# Minibinder design against a Paenibacillaceae peptidase A2 domain

The target was a peptidase A2 domain-containing protein from Paenibacillaceae, possibly a single domain of the full protein. Its site combined a helix, the loop following it and neighbouring strands, with charged side chains bordering a hydrophobic patch. All structures and binding outcomes here were computed, not measured.

Target sequence: MNLELINGLPFISVKVTFRDQEITLNNVLIDTGSAGTIFKAELLRSIGVYPEANDYTCAIRGIGGSEVVFFKTINTIEIEEIQLNHFEIEVGEMNYGFPINGILGFDFMQQAGIIIDTKNLEIHHNQ

Starting binder, 88 residues: MTAAQEYAERFFESLAKLGPSPALDEVIEFVEEKVEELGDSAVEVLEELIEKAEELLEEVKDSPSEVFKLDLLRALFEKIYQEAKRAQ

Backbone model:
Amino acid sequence: MNLELINGLPFISVKVTFRDQEITLNNVLIDTGSAGTIFKAELLRSIGVYPEANDYTCAIRGIGGSEVVFFKTINTIEIEEIQLNHFEIEVGEMNYGFPINGILGFDFMQQAGIIIDTKNLEIHHNQ
Amino acid sequence: MTAAQEYAERFFESLAKLGPSPALDEVIEFVEEKVEELGDSAVEVLEELIEKAEELLEEVKDSPSEVFKLDLLRALFEKIYQEAKRAQ
């Protein structure tokens, strides 16, 4: 499974499934320094992901100040052959001035057993 | 504090977190016009607020930032609506 370097940072495509709809998000940053996995609200809205009455929301610190996110448990999250079910994500505007559609965080990597080969730009799993 | 004052306070606290936007300004004006009705008519006023948010969502559908803010506000109105219904 191959990473793409964009401006020296590692990006991958991620598939998200919610209530029998799915979307593939390109330009998802791999960031072991992020505790949470975050996706762009504009894109997830197309598969029915938007805030509902009982969703948690919070302010997080982001580039340029505080940013509001809401939390959603999605049916599946998948990178190539590696899949987790019933995974919690954050959803926010993610308007950072460059083409980023999400951040794949340490929560996914730890649960999926991800191994990053930085020299060969590859991802594997240890399961 | 009256039920109307509590609902209005929650609306304005939530609006402050979302930051400025033209769509939110319209919702603020609508809430201000309805604030006296929130007490005895809370369920009906909240239905009107949810409808207003949905109308504005269609008007601003090409602005992802406005849509995001209105979606959050609509979800807040729906939560308060559910609470008001259970209190009846």
């Amino acid at each position: 499974m191959n990473l793409e370097l964009i401006n020296g940072l590692p990006f991958i495509s991620v598939k998200v499934t919610f209530r029998d709809q799915e979307i593939t998000l390109n330009n998802v940053l791999i960031d072991t320094g992020s505790a949470g996995t975050i996706f762009k609200a504009e894109l997830l809205r197309s598969i029915g992901v938007y805030p509902e009455a009982n969703d948690y929301t919070c302010a997080i610190r982001g580039i340029g100040g505080s940013e509001v996110v809401f939390f959603k448990t999605i049916n599946t999250i998948e990178i190539e052959e590696i899949q987790l079910n019933h995974f919690e994500i954050e959803v926010g505007e993610m308007n950072y001035g460059f083409p980023i559609n999400g951040i794949l965080g340490f929560d996914f990597m730890q649960q999926a057993g991800i191994i990053i080969d930085t020299k060969n730009l590859e991802i594997h799993h240890n399961q | 504090m009256t039920a109307a004052q509590e609902y209005a306070e929650r609306f304005f606290e939530s609006l402050a977190k979302l930051g400025p936007s033209p769509a939110l300004d319209e919702v603020i004006e609508f809430v201000e016009e309805k604030v006296e009705e929130l007490g005895d008519s809370a369920v009906e006023v909240l239905e009107e607020l949810i409808e207003k948010a949905e109308e504005l969502l269609e008007e601003v559908k090409d602005s992802p930032s406005e849509v995001f803010k209105l979606d959050l506000l609509r979800a807040l109105f729906e939560k308060i609506y559910q609470e008001a219904k259970r209190a009846q």

The binder initially docked through helix 4. Its Phe68 and Leu72 covered the patch around target Phe70, its Val67 and Asp71 met target Arg45, and its Ala75 and Lys79 lay along the target loop from Pro51 to Ala53. Each mutant was made from, and compared with, the best design so far, called the incumbent.

## 1. K79Q

K79Q left predicted affinity about the same. Lys79, on binder helix 4, had rested against target Ala53. Glutamine kept that contact and reached target Asn54, which also gained a hydrogen bond from binder Gln82. These additions brought no clear benefit, and the starting design remained the incumbent.

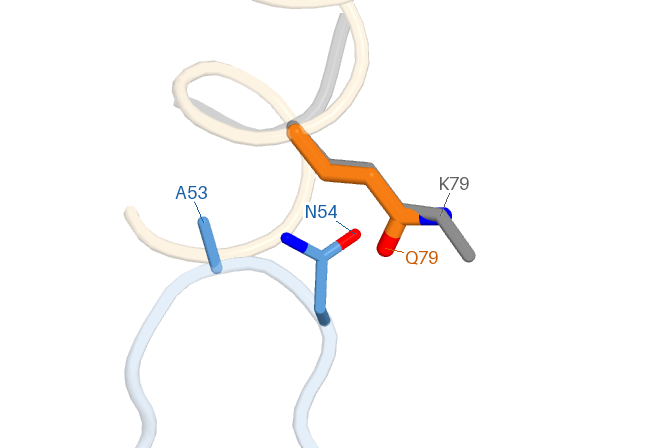
K79Q beside target Ala53 and Asn54, with the old side chain gray, the new one orange and target residues blue. Each close-up shows one of several predicted models, with close polar atoms joined by dashes; the discussion ignores those that don't recur across predictions.

## 2. L57F+S65R+E78D+K79L

L57F+S65R+E78D+K79L was predicted to bind worse and was dropped. Binder Ser65 had hydrogen-bonded to target Glu93, whereas arginine only leaned against it, forming no salt bridge. The other changed positions kept similar contacts, while binder Leu72 lost target Val68. The missing hydrogen bond may have mattered, but no change was isolated.

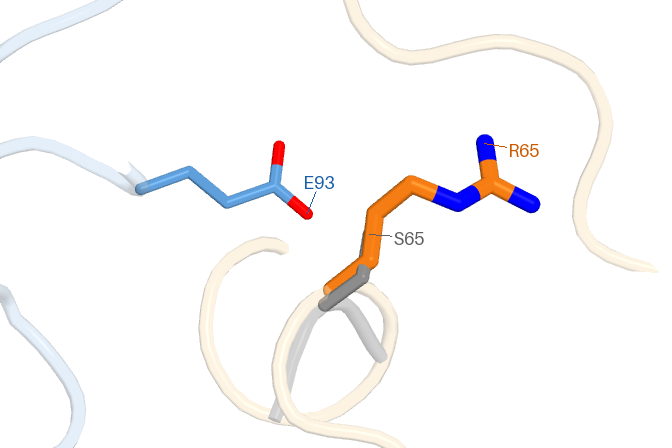
S65R next to target Glu93.

## 3. V67A

Predicted affinity fell with V67A, which was not kept. Val67 on binder helix 4 had packed against target Arg45, and alanine made no steady contact. Arginine has a hydrocarbon stem beneath its charged tip, and a lone methyl group was probably too short to cover it in this pose.

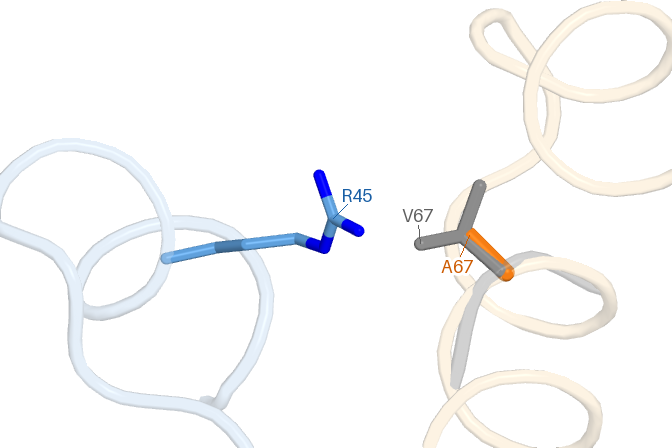
V67A next to target Arg45.

## 4. L57F+L72Y+R74P+E78R

L57F+L72Y+R74P+E78R was expected to be a far weaker binder and was discarded. It could not be placed reliably on the target. Binder Leu72 had fitted against target Pro51, Val68 and Phe70, where tyrosine may have been too bulky. Proline at binder position 74 could also have distorted helix 4, since it lacks a backbone hydrogen-bond donor.

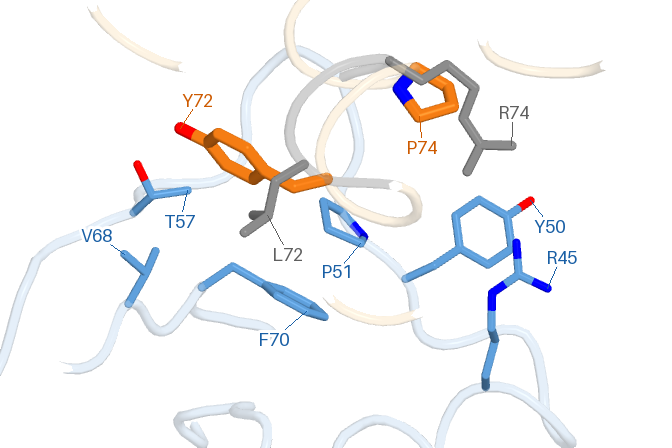
L72Y and R74P, laid onto the earlier pose, near target Arg45, Tyr50, Pro51, Val68 and Phe70.

## 5. F68L+R74K+E78A+K79N

F68L+R74K+E78A+K79N was predicted to impair binding severely, so the incumbent stayed. Binder Phe68 had spanned target Ala41, Phe70, Gly92 and Glu93. In a shifted pose, leucine lost target Gly92 and picked up Val68, while binder Lys74 lacked arginine's contact with target Tyr50. Losing the broad aromatic ring was a plausible cause, though untested alone.

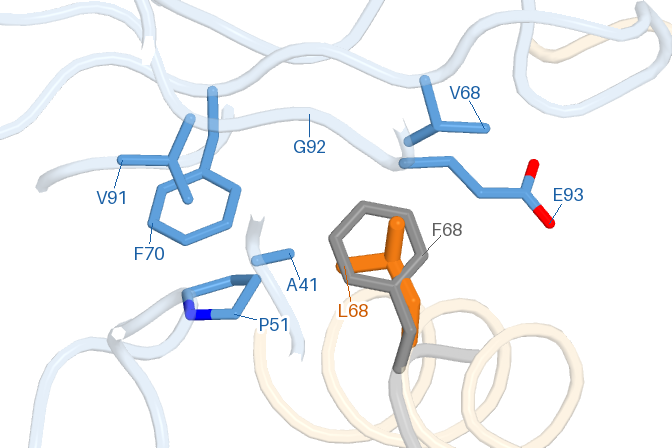
F68L among target Ala41, Val68, Phe70, Gly92 and Glu93.

## 6. R74E

The R74E mutant was predicted to bind worse and was set aside. Binder Arg74 had packed on target Tyr50 while sitting near the like-charged target Arg45. Reversing the charge might seem attractive, but glutamate held no steady contact with either. It may have been too short, or unwelcome between the binder's acidic Asp71 and Glu78.

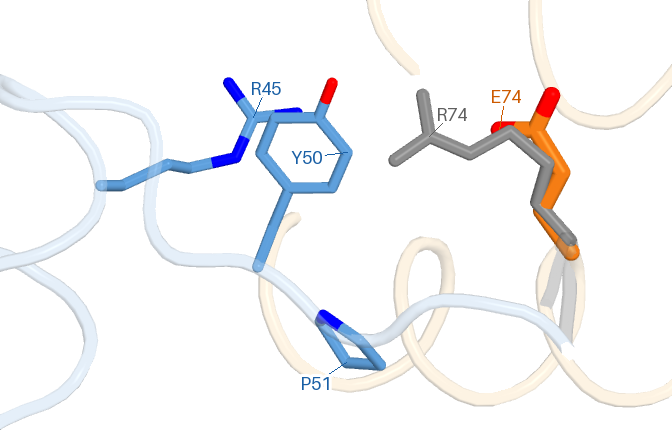
R74E near target Arg45, Tyr50 and Pro51.

## 7. E48K

E48K was predicted to improve binding and became the incumbent. Neither side chain at this position on binder helix 3 held a contact with the target. Elsewhere, binder Leu24 gained target Cys58 and Val68, and binder Leu72 lost target Phe70. The effect was presumably indirect, perhaps from making the acidic binder less negative toward an acidic target.

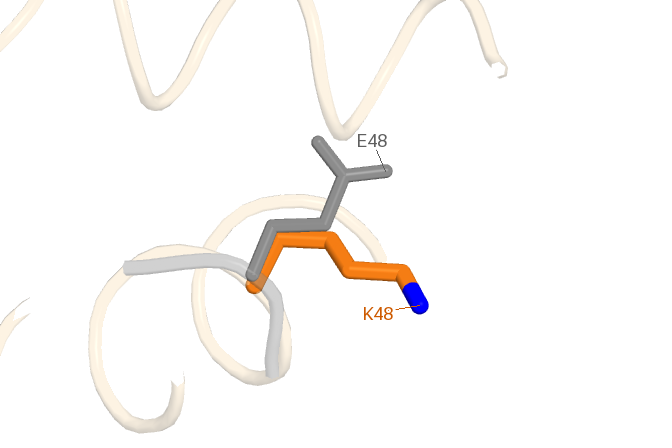
E48K, with no target residue close enough to draw.

## 8. L15A

With L15A, predicted affinity fell, and the E48K design stayed the incumbent. Position 15 on binder helix 1 was out of contact before and after. Binder Leu24 lost target Cys58 and Val68, while Leu18 gained target Val68 and Leu72 regained target Phe70. The smaller side chain may have altered the binder's own packing, but these exchanges did not clearly explain the loss.

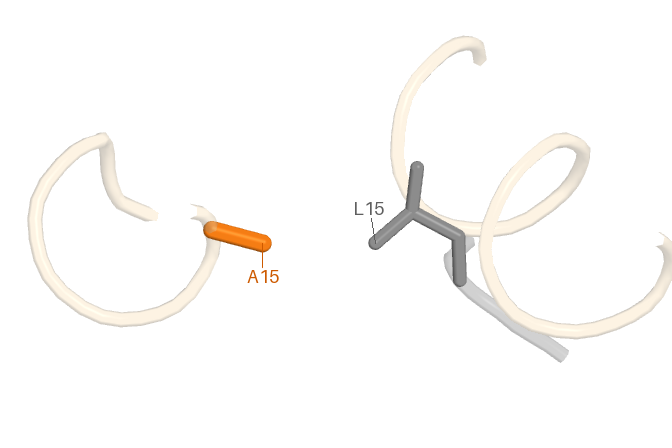
L15A, with the old binder laid onto the new pose and no target residue near enough to draw.

## 9. K79R

K79R was predicted to bind about as well as the incumbent and was not adopted. Arginine lay against target Ala53 just as lysine had. Like the earlier glutamine, it suggested that this contact accepted various long polar side chains, charged or not.

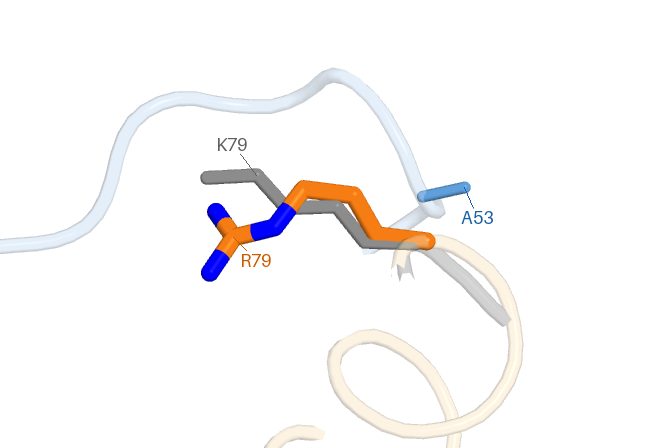
K79R beside target Ala53.

## 10. E78F

Predicted affinity was essentially unchanged by E78F, and the incumbent stood. Glutamate and phenylalanine at this helix 4 position both only grazed target Ala53, so the ring apparently had little to bury against. Binder Arg74 lost target Tyr50 without evident cost, which argued against that contact alone explaining the R74E result.

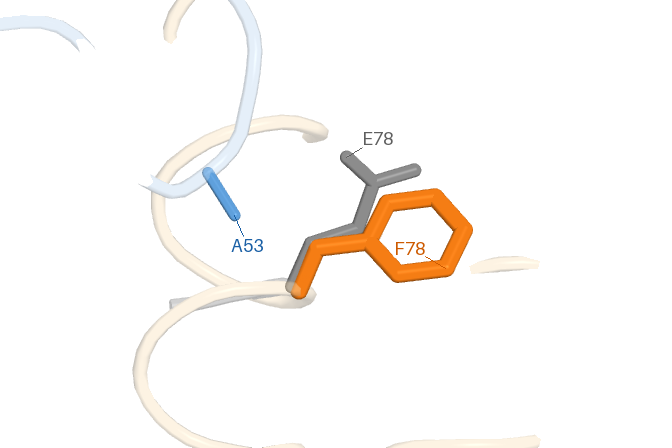
E78F beside target Ala53.

## 11. L15A+G19K+E26K+L73S

L15A+G19K+E26K+L73S was expected to be a stronger binder and became the incumbent, retaining E48K. None of these positions, in helix 1, the following loop, helix 2 and helix 4 respectively, contacted the target steadily before or after. However, binder Lys69 formed a salt bridge with target Glu93, and binder Leu18 packed on target Val68. Binder Leu24 and Leu72 left that valine, and Leu24 also left target Cys58.

The added positive charge or a repacked binder may have helped. No single change could be credited, and L15A alone had been predicted to impair binding.

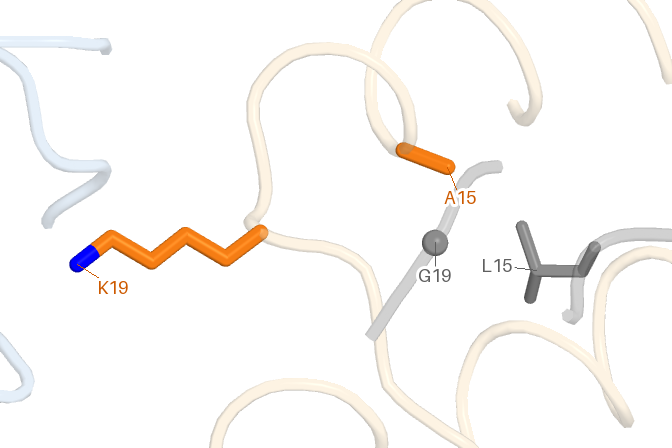
L15A and G19K, with the old binder laid onto the new pose and no target residue within drawing range.

## 12. V67A+K69A+K79Y+Q82S

Predicted affinity fell sharply with V67A+K69A+K79Y+Q82S, which was discarded. The alanines removed binder Val67's packing on target Arg45 and binder Lys69's salt bridge with target Glu93. Tyr79 still met target Ala53, but Ser82 lost glutamine's light touch on target Ala53 and Asn54. V67A had been unfavorable alone, and losing the salt bridge probably compounded it.

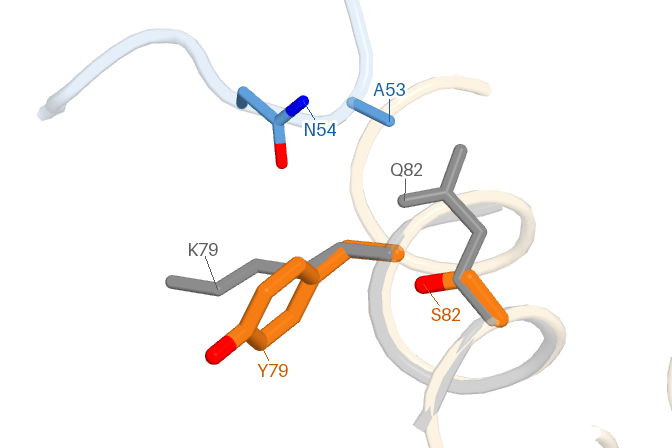
K79Y and Q82S near target Ala53 and Asn54.

## 13. P64V+D71W+L72M+K79M

P64V+D71W+L72M+K79M was predicted to bind far worse and was dropped. No dependable pose emerged. In the incumbent, binder Pro64 rested on target Glu42, Asp71 paired with target Arg45, and Leu72 packed on target Pro51 and Phe70. Tryptophan could not supply that salt bridge and may have crowded the site, although the other changes could have contributed.

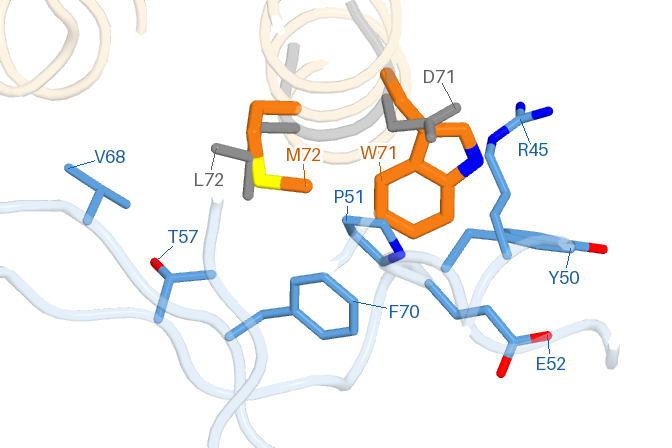
D71W and L72M, laid onto the earlier pose, near target Arg45, Pro51 and Phe70.

## 14. V67K+F68L+D71N+A75M

V67K+F68L+D71N+A75M was expected to be a much weaker binder and was not kept. Its placement was uncertain, so only the old contacts offered clues. Near target Arg45, the binder gained a positive charge at position 67 and lost a negative one at 71, which probably made the pairing unfavorable. It also lost the Phe68 ring and enlarged Ala75, which had sat against target Pro51 and Glu52.

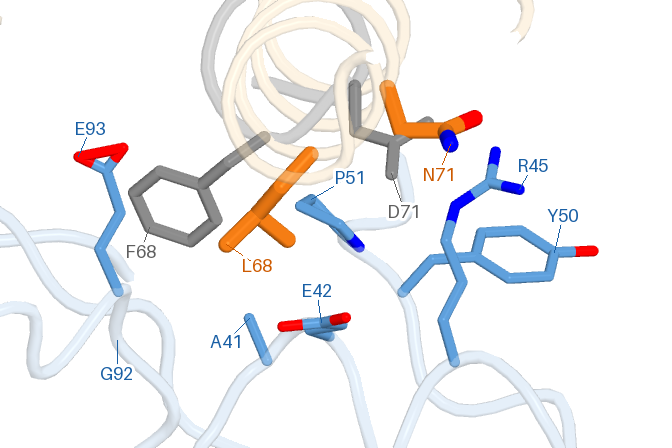
F68L and D71N, laid onto the earlier pose, near target Ala41, Arg45, Pro51, Gly92 and Glu93.

## 15. F68L+D71N+L72D+A75E

A large drop in predicted affinity followed F68L+D71N+L72D+A75E, leaving the incumbent in place. Again the model found no convincing pose. Aspartate replaced the binder leucine that had covered target Pro51 and Phe70, and burying a charge on such a surface is usually costly. Binder Glu75 might also have repelled target Glu52, adding to the loss of the Phe68 ring and Asp71 charge.

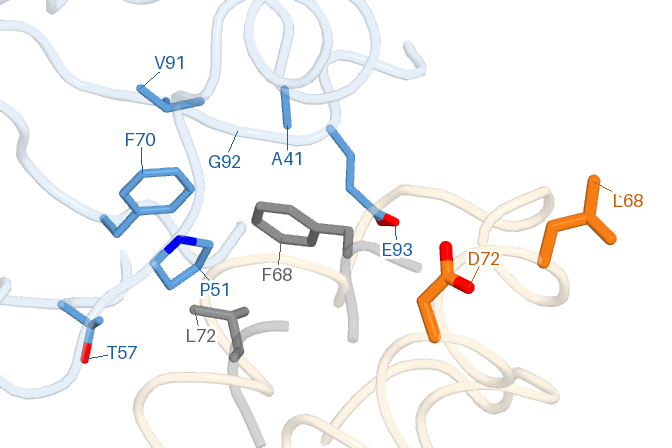
F68L and L72D, laid onto the earlier pose, near target Ala41, Pro51, Phe70, Gly92 and Glu93.

## 16. K17M+L57F+V67A+A75V

K17M+L57F+V67A+A75V was predicted to impair binding greatly and was rejected. The pose shifted, with binder Met17 reaching target Ala59, Ser66, Glu67 and Val68, and binder Phe57 and Ala67 both packing on target Arg45. Val75 added target Ala53 to its contacts, but binder Ser65 lost its hydrogen bond to target Glu93 and binder Phe68 left target Gly92. The new contacts apparently did not compensate for disturbing helix 4.

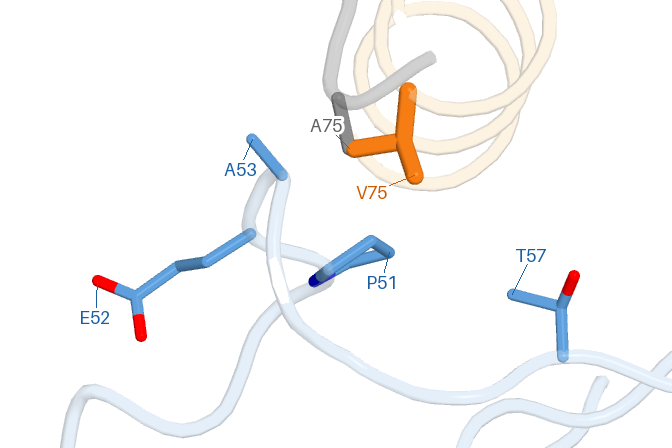
A75V against target Pro51, Glu52 and Ala53.

## 17. E78L

E78L made no clear difference to predicted binding and was not carried forward. Leucine only brushed target Ala53, as glutamate and phenylalanine had. Binder position 78 seemed too peripheral for a hydrophobic side chain to help.

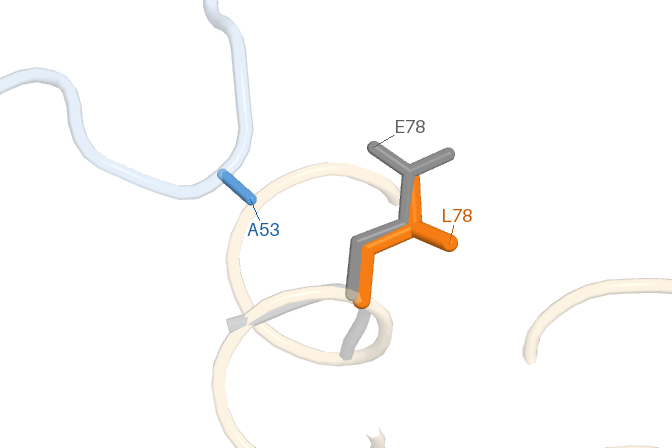
E78L beside target Ala53.

## 18. L57Y+S65M+D71N+A75Y

The L57Y+S65M+D71N+A75Y mutant was predicted to bind much worse and was discarded. It had no trustworthy docked position. The changes removed the binder hydroxyl that had bonded to target Glu93 and the charge that had paired with target Arg45. Tyrosine at binder position 75 may also have been too large to lie against target Pro51 and Glu52.

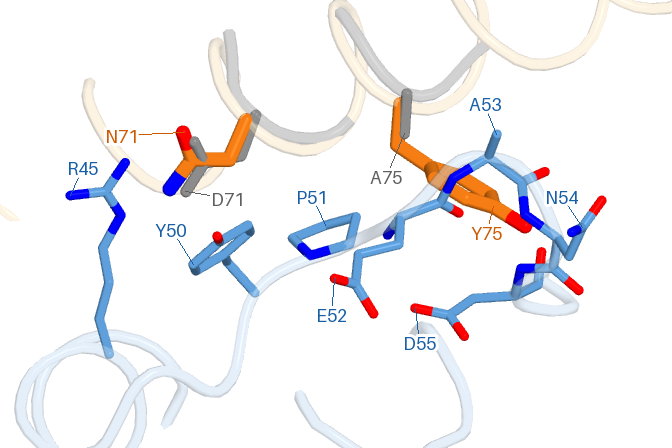
A75Y and D71N, laid onto the earlier pose, near target Arg45, Pro51, Glu52 and Ala53.

## The best design

Mutant 11 was the best overall, carrying L15A+G19K+E26K+E48K+L73S relative to the start. It was predicted to bind far better than the starting design, with a confidently modelled interface.

Final sequence: MTAAQEYAERFFESAAKLKPSPALDKVIEFVEEKVEELGDSAVEVLEKLIEKAEELLEEVKDSPSEVFKLDLSRALFEKIYQEAKRAQ

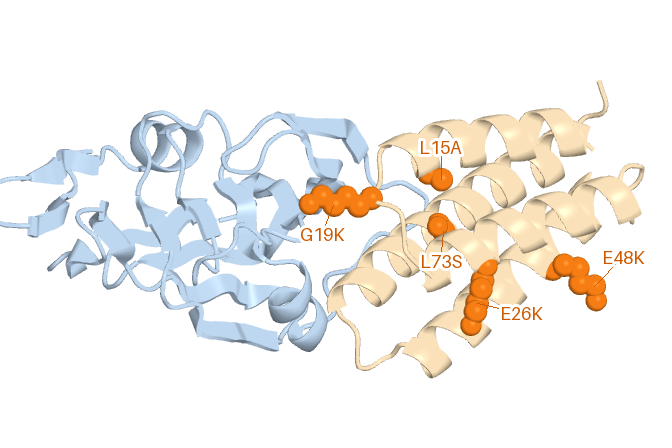
The final complex, with the target pale blue, the binder pale orange and side chains that differ from the start as orange spheres.

## What the target wanted from a binder

The predictions favored keeping the contact face of binder helix 4 intact. Aromatic Phe68 and aliphatic Leu72 covered the patch around target Phe70, with small Ala75 against the target loop, Pro64 on target Glu42 and Leu18 on target Val68. Target Arg45 was served by hydrophobic Val67 and acidic Asp71, and target Glu93 by the Ser65 hydroxyl and basic Lys69. Of these binder positions, only 67 was changed alone, so the others' roles were inferred from contacts and combined mutants.

The predictions disfavored alanine at 67 and glutamate at 74, along with combinations that removed the Phe68 ring or Asp71 charge, replaced Leu72 or enlarged Ala75. Positions 78 and 79 tolerated the single changes tried but offered no gain. Both predicted improvements came from changes outside the contact face that included added lysines, so the predictions favored a less acidic binder around a preserved helix 4 interface.